# Binder substitutions against a bacterial nucleotidyl transferase domain

The target is a bacterial protein containing a polymerase nucleotidyl transferase domain, and the binder is a helical minibinder of 93 residues.

Target sequence: MEGLEKVVQELRVNSIEGEIWIDGSFVTEKMNPEDVDLVLRIAAQFYENATQTRREAVNWLASNLRNTHLCHSYYFMEWPEDHTNYWVGQYMYNYWMRQFGFSRSNEMKGIPVVVL

Starting binder: MSEYILTLISLFQMFMRKHPDDEEVRVQAQRFIESVRKFSEDEDEDELIRELAKAMLRFADENDDEEFKELVKQFIRSYPKDTDDYELYLLLQ

Computed backbone of the complex, before any changes:
Amino acid sequence: MEGLEKVVQELRVNSIEGEIWIDGSFVTEKMNPEDVDLVLRIAAQFYENATQTRREAVNWLASNLRNTHLCHSYYFMEWPEDHTNYWVGQYMYNYWMRQFGFSRSNEMKGIPVVVL
Amino acid sequence: MSEYILTLISLFQMFMRKHPDDEEVRVQAQRFIESVRKFSEDEDEDELIRELAKAMLRFADENDDEEFKELVKQFIRSYPKDTDDYELYLLLQ
Repeated sequence: MEGLEKVVQELRVNSIEGEIWIDGSFVTEKMNPEDVDLVLRIAAQFYENATQTRREAVNWLASNLRNTHLCHSYYFMEWPEDHTNYWVGQYMYNYWMRQFGFSRSNEMKGIPVVVL
Repeated sequence: MSEYILTLISLFQMFMRKHPDDEEVRVQAQRFIESVRKFSEDEDEDELIRELAKAMLRFADENDDEEFKELVKQFIRSYPKDTDDYELYLLLQ
């Protein structure tokens, strides 16, 4: 949990807009920090228009923070419905929804989300 | 780093999770991520796009993941090409 709090703080200090989806044993059982996965959901247009400092914060998260913050960090981008990459974004969204939104018994579960 | 490079890395990470038994994918994805992170600003973005796409398409073929292969091709088609990137064009054939 401490590593997740530091990730959220770093992204907020750098004014990153998006969502962090959270998955791991702490969601359903006693916490084990080495089991925490997080996914940053971010608009491609936000990243494209972002300052270098904000891009660097996203790149830092994209480095997969396992060794420094005890969490596996992932991310995906979204595009608007009229963009040629819309379906690529939807493919990634559906992948992470299936990974985070279902239990081992394939029952739907809630996804904890931090809104940035 | 451009949104195109970041998206390809994200797709590569997804591919690793999708095919956990393929050790070569994991090793190669980690190598590419490290390479891109260090100094993507100093490298030719077109070259990095080609290298990432080539690796991902090869691994998709080796793992019989046609859906992922077509996804990567669709994404690469959206990449703004200077008119001289013939190698990238060939990857999409």

The target's site spans a strand carrying Tyr74, Tyr75 and Met77, a loop containing Trp79, and a helical surface with Val88, Tyr91, Met92, Tyr95 and Trp96. The binder meets it mainly through helices 1 and 4.

All structures and outcomes here come from computer prediction, not laboratory measurement. Each candidate applies the binder substitutions in its heading to the parent sequence, the best design so far, and is compared with it.

## Ser10 to Asn, Met16 to Ala

The candidate ranks far below the parent sequence. In helix 1, Ser10 hydrogen-bonds to the backbone of target Tyr75, while Met16 has no consistent partner. The candidate cannot be placed reliably, leaving the cause unclear.

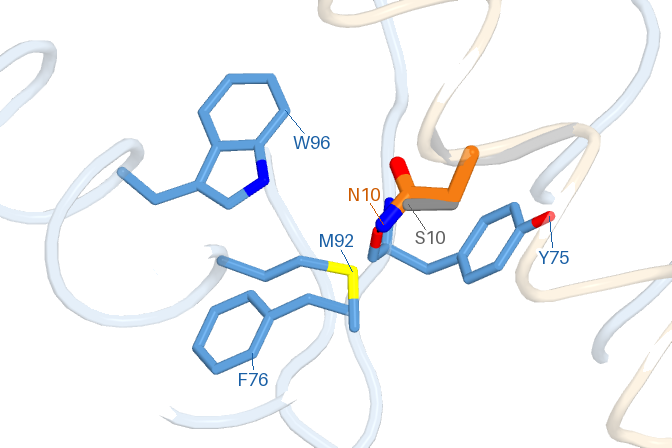
Ser10 to Asn (old side chain gray, new orange) with target Tyr75, Phe76, Met92 and Trp96 (blue). These views use one predicted model apiece and draw its polar contacts as dashes; the description keeps to bonds found in a majority of the models.

## Leu11 to Val, Glu67 to Lys

Predicted affinity falls sharply. Val11 keeps leucine's contact with target Met92, but Lys67 in helix 4 loses glutamate's contact with target Tyr91. Binder Arg17 also loses its hydrogen bond to target Gln99. Either the smaller side chain or the reversed charge could be responsible.

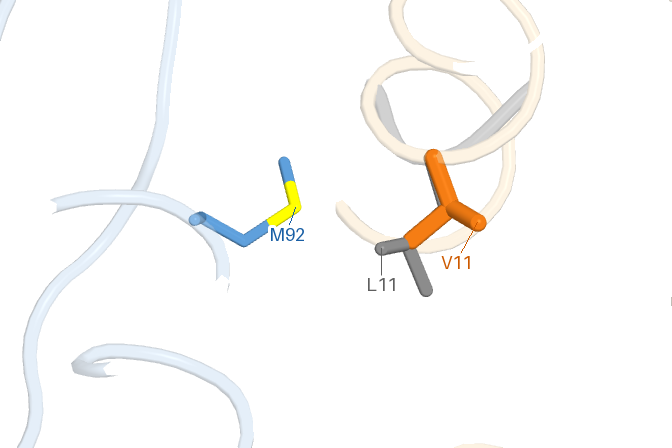
Leu11 to Val with target Met92.

## Leu11 to Ser, Phe68 to Glu

This pair is predicted to destabilize the complex greatly, and no dependable pose emerges. Serine offers little to replace leucine's nonpolar contact with target Met92. Phe68 only grazes target Tyr91, so a charge there may instead disturb the binder's own packing.

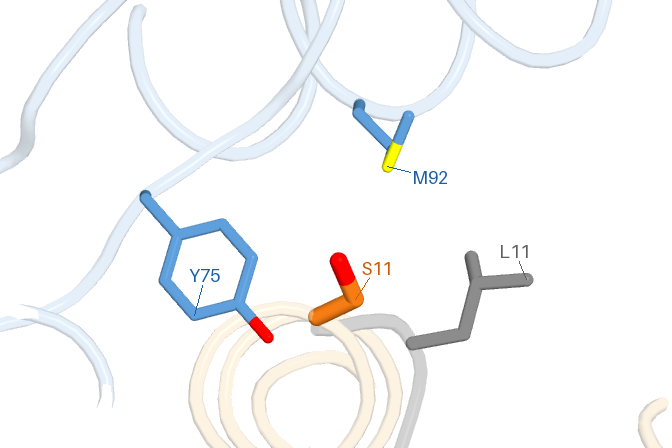
Leu11 to Ser on the parent's pose, with target Tyr75 and Met92.

## Leu6 to Arg, Leu71 to Tyr

The candidate ranks much lower, with its position uncertain. Leu6 nestles against target Tyr47, Tyr75 and Met77, and Leu71 against target Val88 and Tyr91. These largely nonpolar patches may accommodate arginine's charge or tyrosine's bulk poorly.

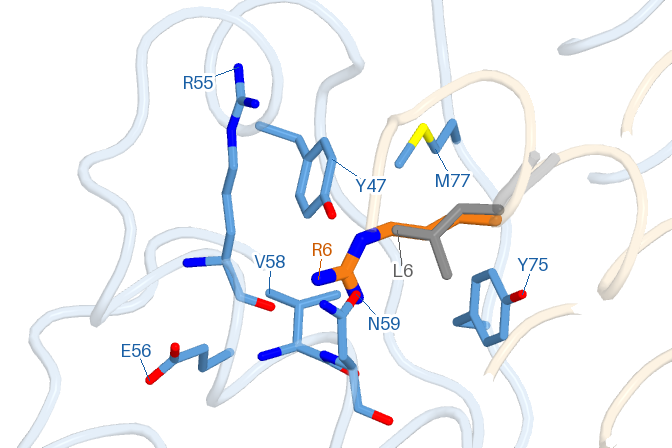
Leu6 to Arg on the parent's pose, with target Tyr47, Tyr75 and Met77.

## Ser10 to Tyr, Gln13 to Tyr, Lys18 to Leu

Predicted affinity drops steeply, and the binding mode is unresolved. Ser10 and Gln13 lie against target Tyr75 and Tyr74, where two added rings could crowd the strand. Leucine also cannot reproduce the hydrogen bond from Lys18 to target Tyr91.

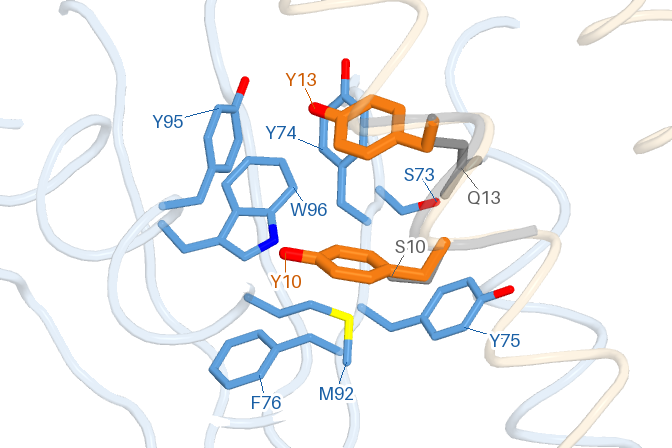
Ser10 to Tyr and Gln13 to Tyr on the parent's pose, with target Tyr74, Tyr75 and Phe76.

## Thr7 to Val, Arg17 to Lys, Leu71 to Lys

Together these rank far lower and give no reliable pose. Thr7 rests on target Trp79, while Arg17 forms a salt bridge with target Asp37 and hydrogen bonds to Tyr74, Tyr95 and Gln99. Lysine may reshape that network, but the charge introduced beside target Val88 at position 71 is also suspect.

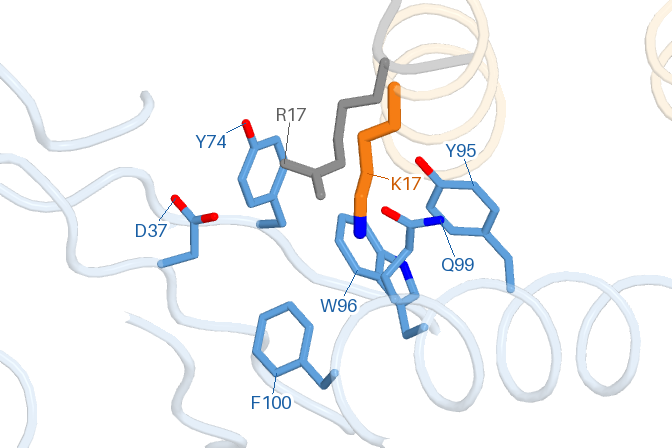
Arg17 to Lys on the parent's pose, with target Asp37, Tyr74, Tyr95 and Gln99.

## Glu3 to Ser, Ser10 to Asn

The candidate ranks lower. Ser3 replaces glutamate's like-charge encounter with target Glu48 with a hydrogen bond, and Asn10 keeps serine's contacts with target Tyr75. These apparently favorable contacts do not explain the decline.

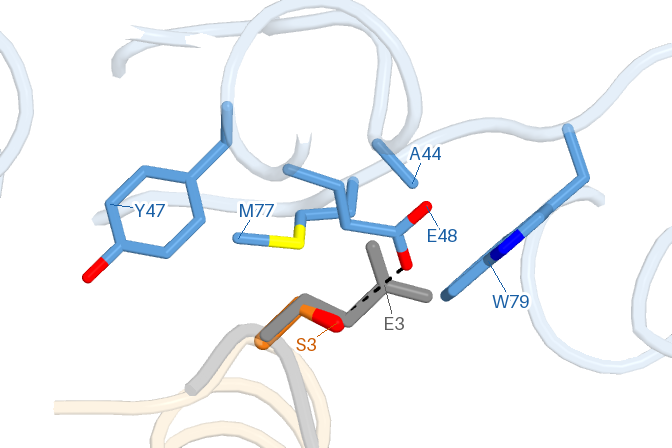
Glu3 to Ser with target Tyr47, Glu48 and Met77.

## Met14 to Lys, Glu41 to Ser

A large destabilization of the complex is predicted, with no clear pose. Met14 sits among target Tyr91, Met92, Tyr95 and Trp96, whereas Glu41 in helix 2 has no regular partner. Burying a charge in that hydrophobic pocket is the likelier cause.

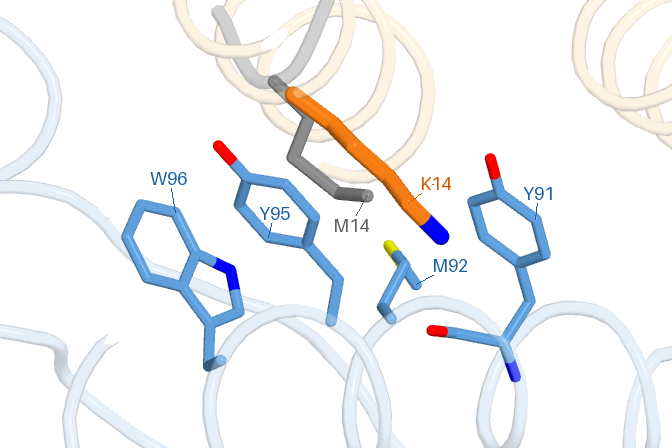
Met14 to Lys on the parent's pose, with target Tyr91, Met92, Tyr95 and Trp96.

## Leu6 to Lys, Leu71 to Arg

Predicted affinity falls heavily, and the binder's placement is uncertain. Both leucines cover nonpolar target surface, around Met77 and Val88 respectively, which probably offers little compensation for stripping water from charged groups.

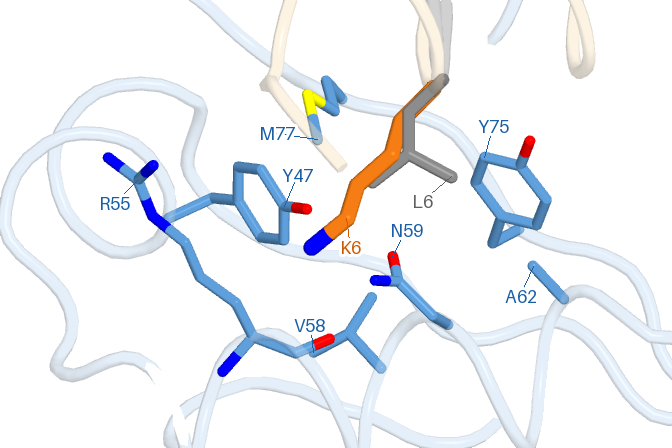
Leu6 to Lys on the parent's pose, with target Tyr47, Tyr75 and Met77.

## Met1 to Glu, Glu3 to Gln, Arg37 to Phe

This candidate ranks far lower. Position 1 loses its backbone hydrogen bond to target Tyr47, and Gln3 trades packing against Tyr47 and Met77 for contacts with Glu48 and Trp79. In helix 2, Phe37 extends arginine's contact with target Ser63 to Asn59 and Trp60. These gains apparently fail to offset the losses, which include two hydrogen bonds from binder Arg17.

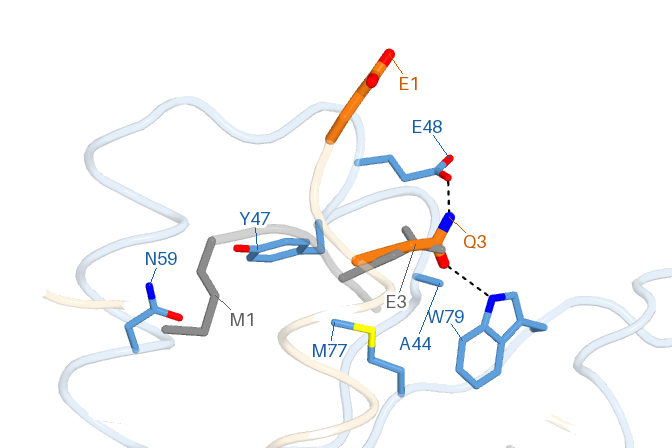
Glu3 to Gln and Met1 to Glu with target Tyr47, Glu48, Asn59 and Trp79.

## Ser2 to Thr, Glu3 to Lys, Glu67 to Trp

The set is predicted to destabilize the complex severely. Ser2 only brushes target Tyr47. Lys3 could in principle attract target Glu48, while tryptophan adds bulk where Glu67 meets target Tyr91. With no trustworthy pose, the cause remains open.

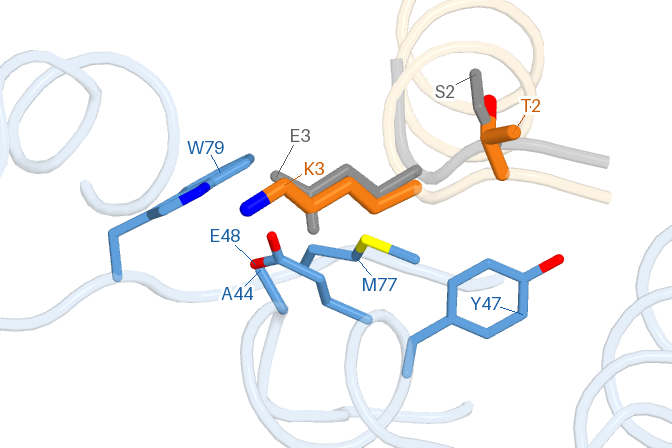
Glu3 to Lys and Ser2 to Thr on the parent's pose, with target Tyr47, Glu48 and Met77.

## Ser10 to Asn, Arg17 to His, Ser78 to Gln

Predicted affinity rises, and this candidate becomes the parent sequence. Asn10 hydrogen-bonds to the target backbone at Met77 as well as Tyr75, and also packs against Phe76 and Met92. An amide suits the exposed backbone of a strand.

His17 gives up the salt bridge to target Asp37, but lies against Tyr74, Tyr95, Trp96 and Gln99 and keeps the hydrogen bond to Tyr95. In helix 4, the longer Gln78 retains serine's bond to target Asn85 and adds one to Trp87. Binder Glu3 now bonds to target His83 and Asn85.

Asn10 also appears in two lower-ranking candidates, so the credit belongs to the combination.

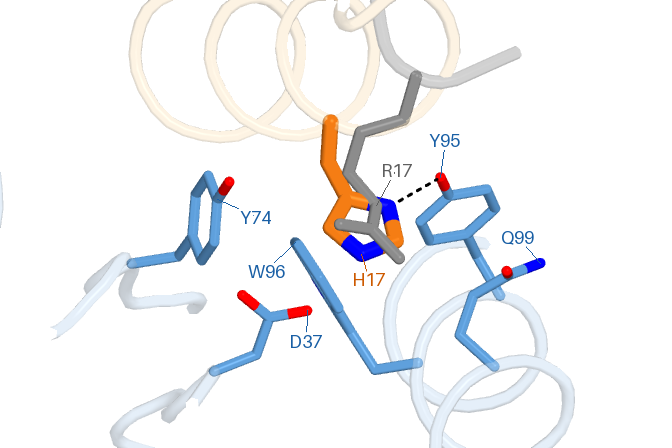
Arg17 to His with target Asp37, Tyr74, Tyr95, Trp96 and Gln99.

## Arg26 to Leu, Arg37 to Leu, Phe75 to His

The candidate ranks far below the new parent sequence. Position 26 loses a marginal contact, and Leu37 cannot keep the salt bridge that arginine now makes with target Glu56. Binder His75 only grazes target Val88, where phenylalanine packs against both Trp87 and Val88. The binder shifts, loosening helix 1 contacts, perhaps because these outer supports weaken.

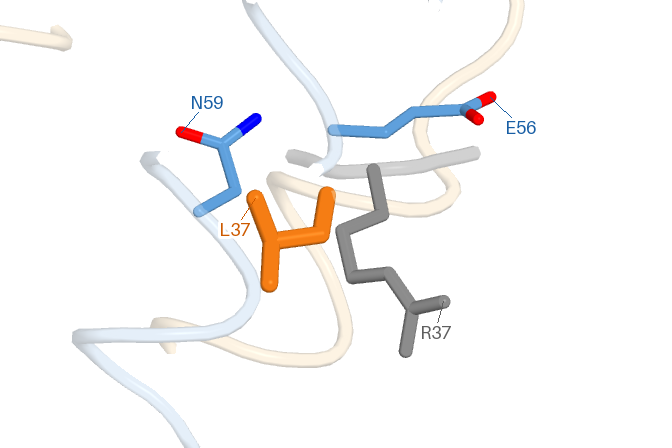
Arg37 to Leu with target Glu56 and Asn59.

## Glu3 to Arg, Glu67 to Asp, Gln74 to Leu

Predicted affinity falls a long way. Arg3 touches target Glu48 but forfeits glutamate's hydrogen bonds to His83 and Asn85. The shorter Asp67 loses a hydrogen bond to target Tyr91, and Leu74 largely withdraws from target Trp87. Lost polar contacts plausibly outweigh the relief of repulsion.

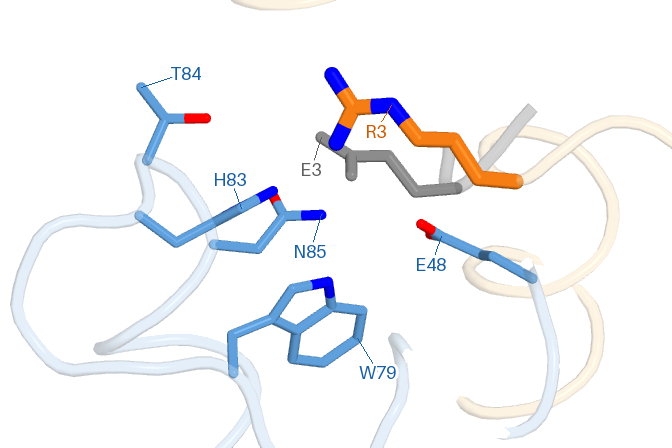
Glu3 to Arg with target Glu48, His83 and Asn85.

## Pro20 to Arg, Phe75 to Tyr

The pair is predicted to stabilize the complex and is carried forward as the parent sequence. Binder Tyr75 preserves the ring packing against target Trp87 and Val88. Arg20 replaces a loop proline with no steady partner and approaches the like-charged target Arg104.

Neither contact explains the gain, which may arise indirectly: binder Glu3 now engages target Trp79, and binder Glu23 forms a salt bridge with target Arg66.

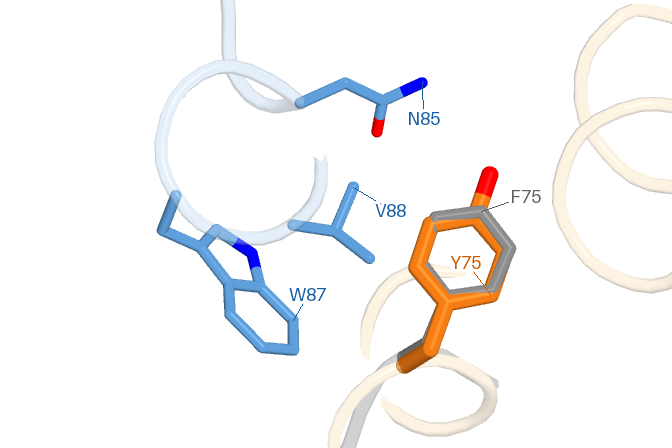
Phe75 to Tyr with target Asn85, Trp87 and Val88.

## Glu3 to Ser, Lys18 to Asp, Gln30 to Asn

This candidate ranks lower. Ser3 loses hydrogen bonds to target Trp79, His83 and Asn85, and Asn30 in helix 2 loses one to the backbone of target Ala62. Asp18 stays in contact with target Tyr95, as lysine does. Shorter reach at positions 3 and 30 may explain the decline.

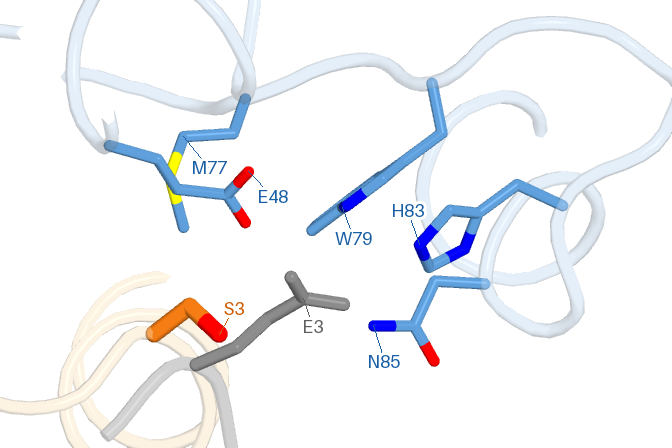
Glu3 to Ser with target Glu48, Trp79, His83 and Asn85.

## Glu3 to Ser, Ala29 to Arg

Predicted affinity drops sharply, without a credible pose. Serine removes the carboxylate that binds around target His83. Ala29 has no steady target contact, but the fall exceeds that of earlier Ser3 candidates, so a bulky arginine in helix 2 may contribute.

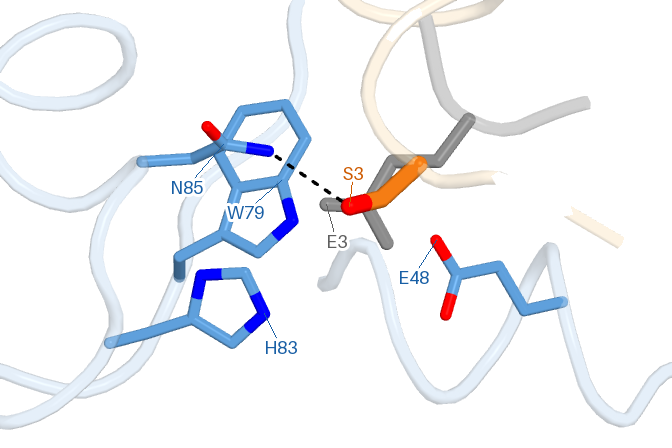
Glu3 to Ser with target Trp79, His83 and Asn85.

## Glu3 to Ser, Tyr79 to Arg

These substitutions are predicted to destabilize the complex. Ser3 hydrogen-bonds to target Glu48 in place of Trp79, His83 and Asn85. Binder loop position 79 has no steady contact before or after, which suggests, without proving, that the exchange at position 3 is costly.

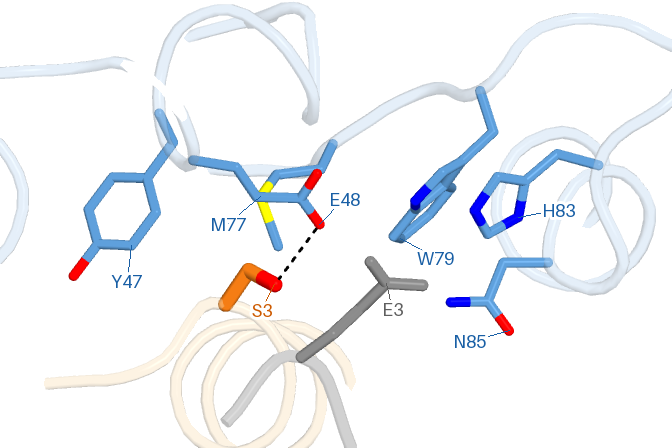
Glu3 to Ser with target Glu48, Met77, Trp79, His83 and Asn85.

## Gln13 to Asn, Leu71 to Val, Tyr79 to Arg

The candidate ranks much lower. Asn13 loses glutamine's packing against target Tyr74 and its hydrogen bond to the Tyr75 backbone, probably for lack of reach. Val71 still meets target Trp87 and Tyr91, and Arg79 stays clear of the target. The salt bridge from binder Glu23 to target Arg66 also disappears.

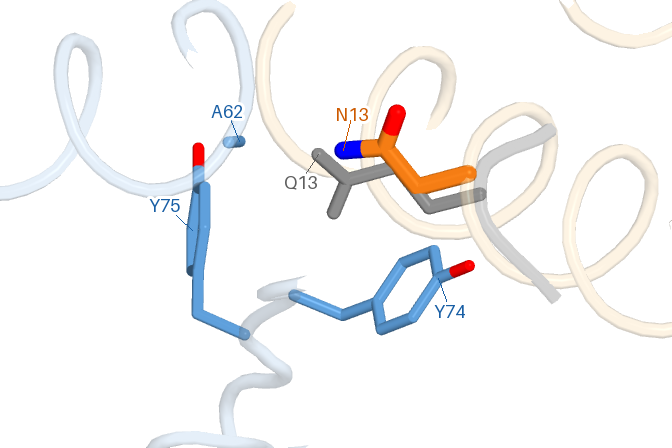
Gln13 to Asn with target Ala62, Tyr74 and Tyr75.

## The resulting design and the target's preferences

The best design combines Ser10 to Asn, Arg17 to His, Pro20 to Arg, Phe75 to Tyr and Ser78 to Gln. It ranks above the starting binder, and its interface is predicted with confidence.

Final binder: MSEYILTLINLFQMFMHKHRDDEEVRVQAQRFIESVRKFSEDEDEDELIRELAKAMLRFADENDDEEFKELVKQYIRQYPKDTDDYELYLLLQ

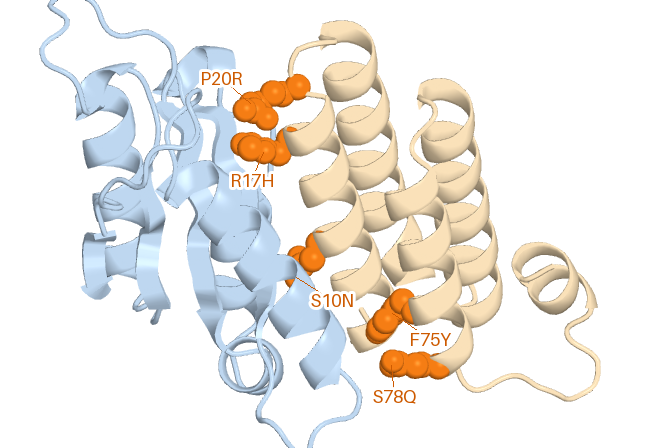
The final complex, with the target pale blue, the binder pale orange and side chains that differ from the start as orange spheres.

No substitution is tested alone, so preferences at single positions are inferences. The predictions favor a hydrophobic center, with binder Met14 among target Tyr91, Met92, Tyr95 and Trp96, supported by leucines at 6, 11 and 71. A large aromatic ring at binder position 75 covers target Trp87 and Val88.

Around that center, they favor polar side chains with enough reach. Binder Asn10 and Gln13 bond to the target's strand backbone, His17 to Tyr95, and Gln78 to Asn85 and Trp87. Binder Glu3 is worth keeping despite nearby target Glu48, since every candidate replacing it ranks lower.

The predictions argue against charges at binder positions 6, 14 and 71, smaller side chains at 11 and 13, and paired bulky rings at 10 and 13.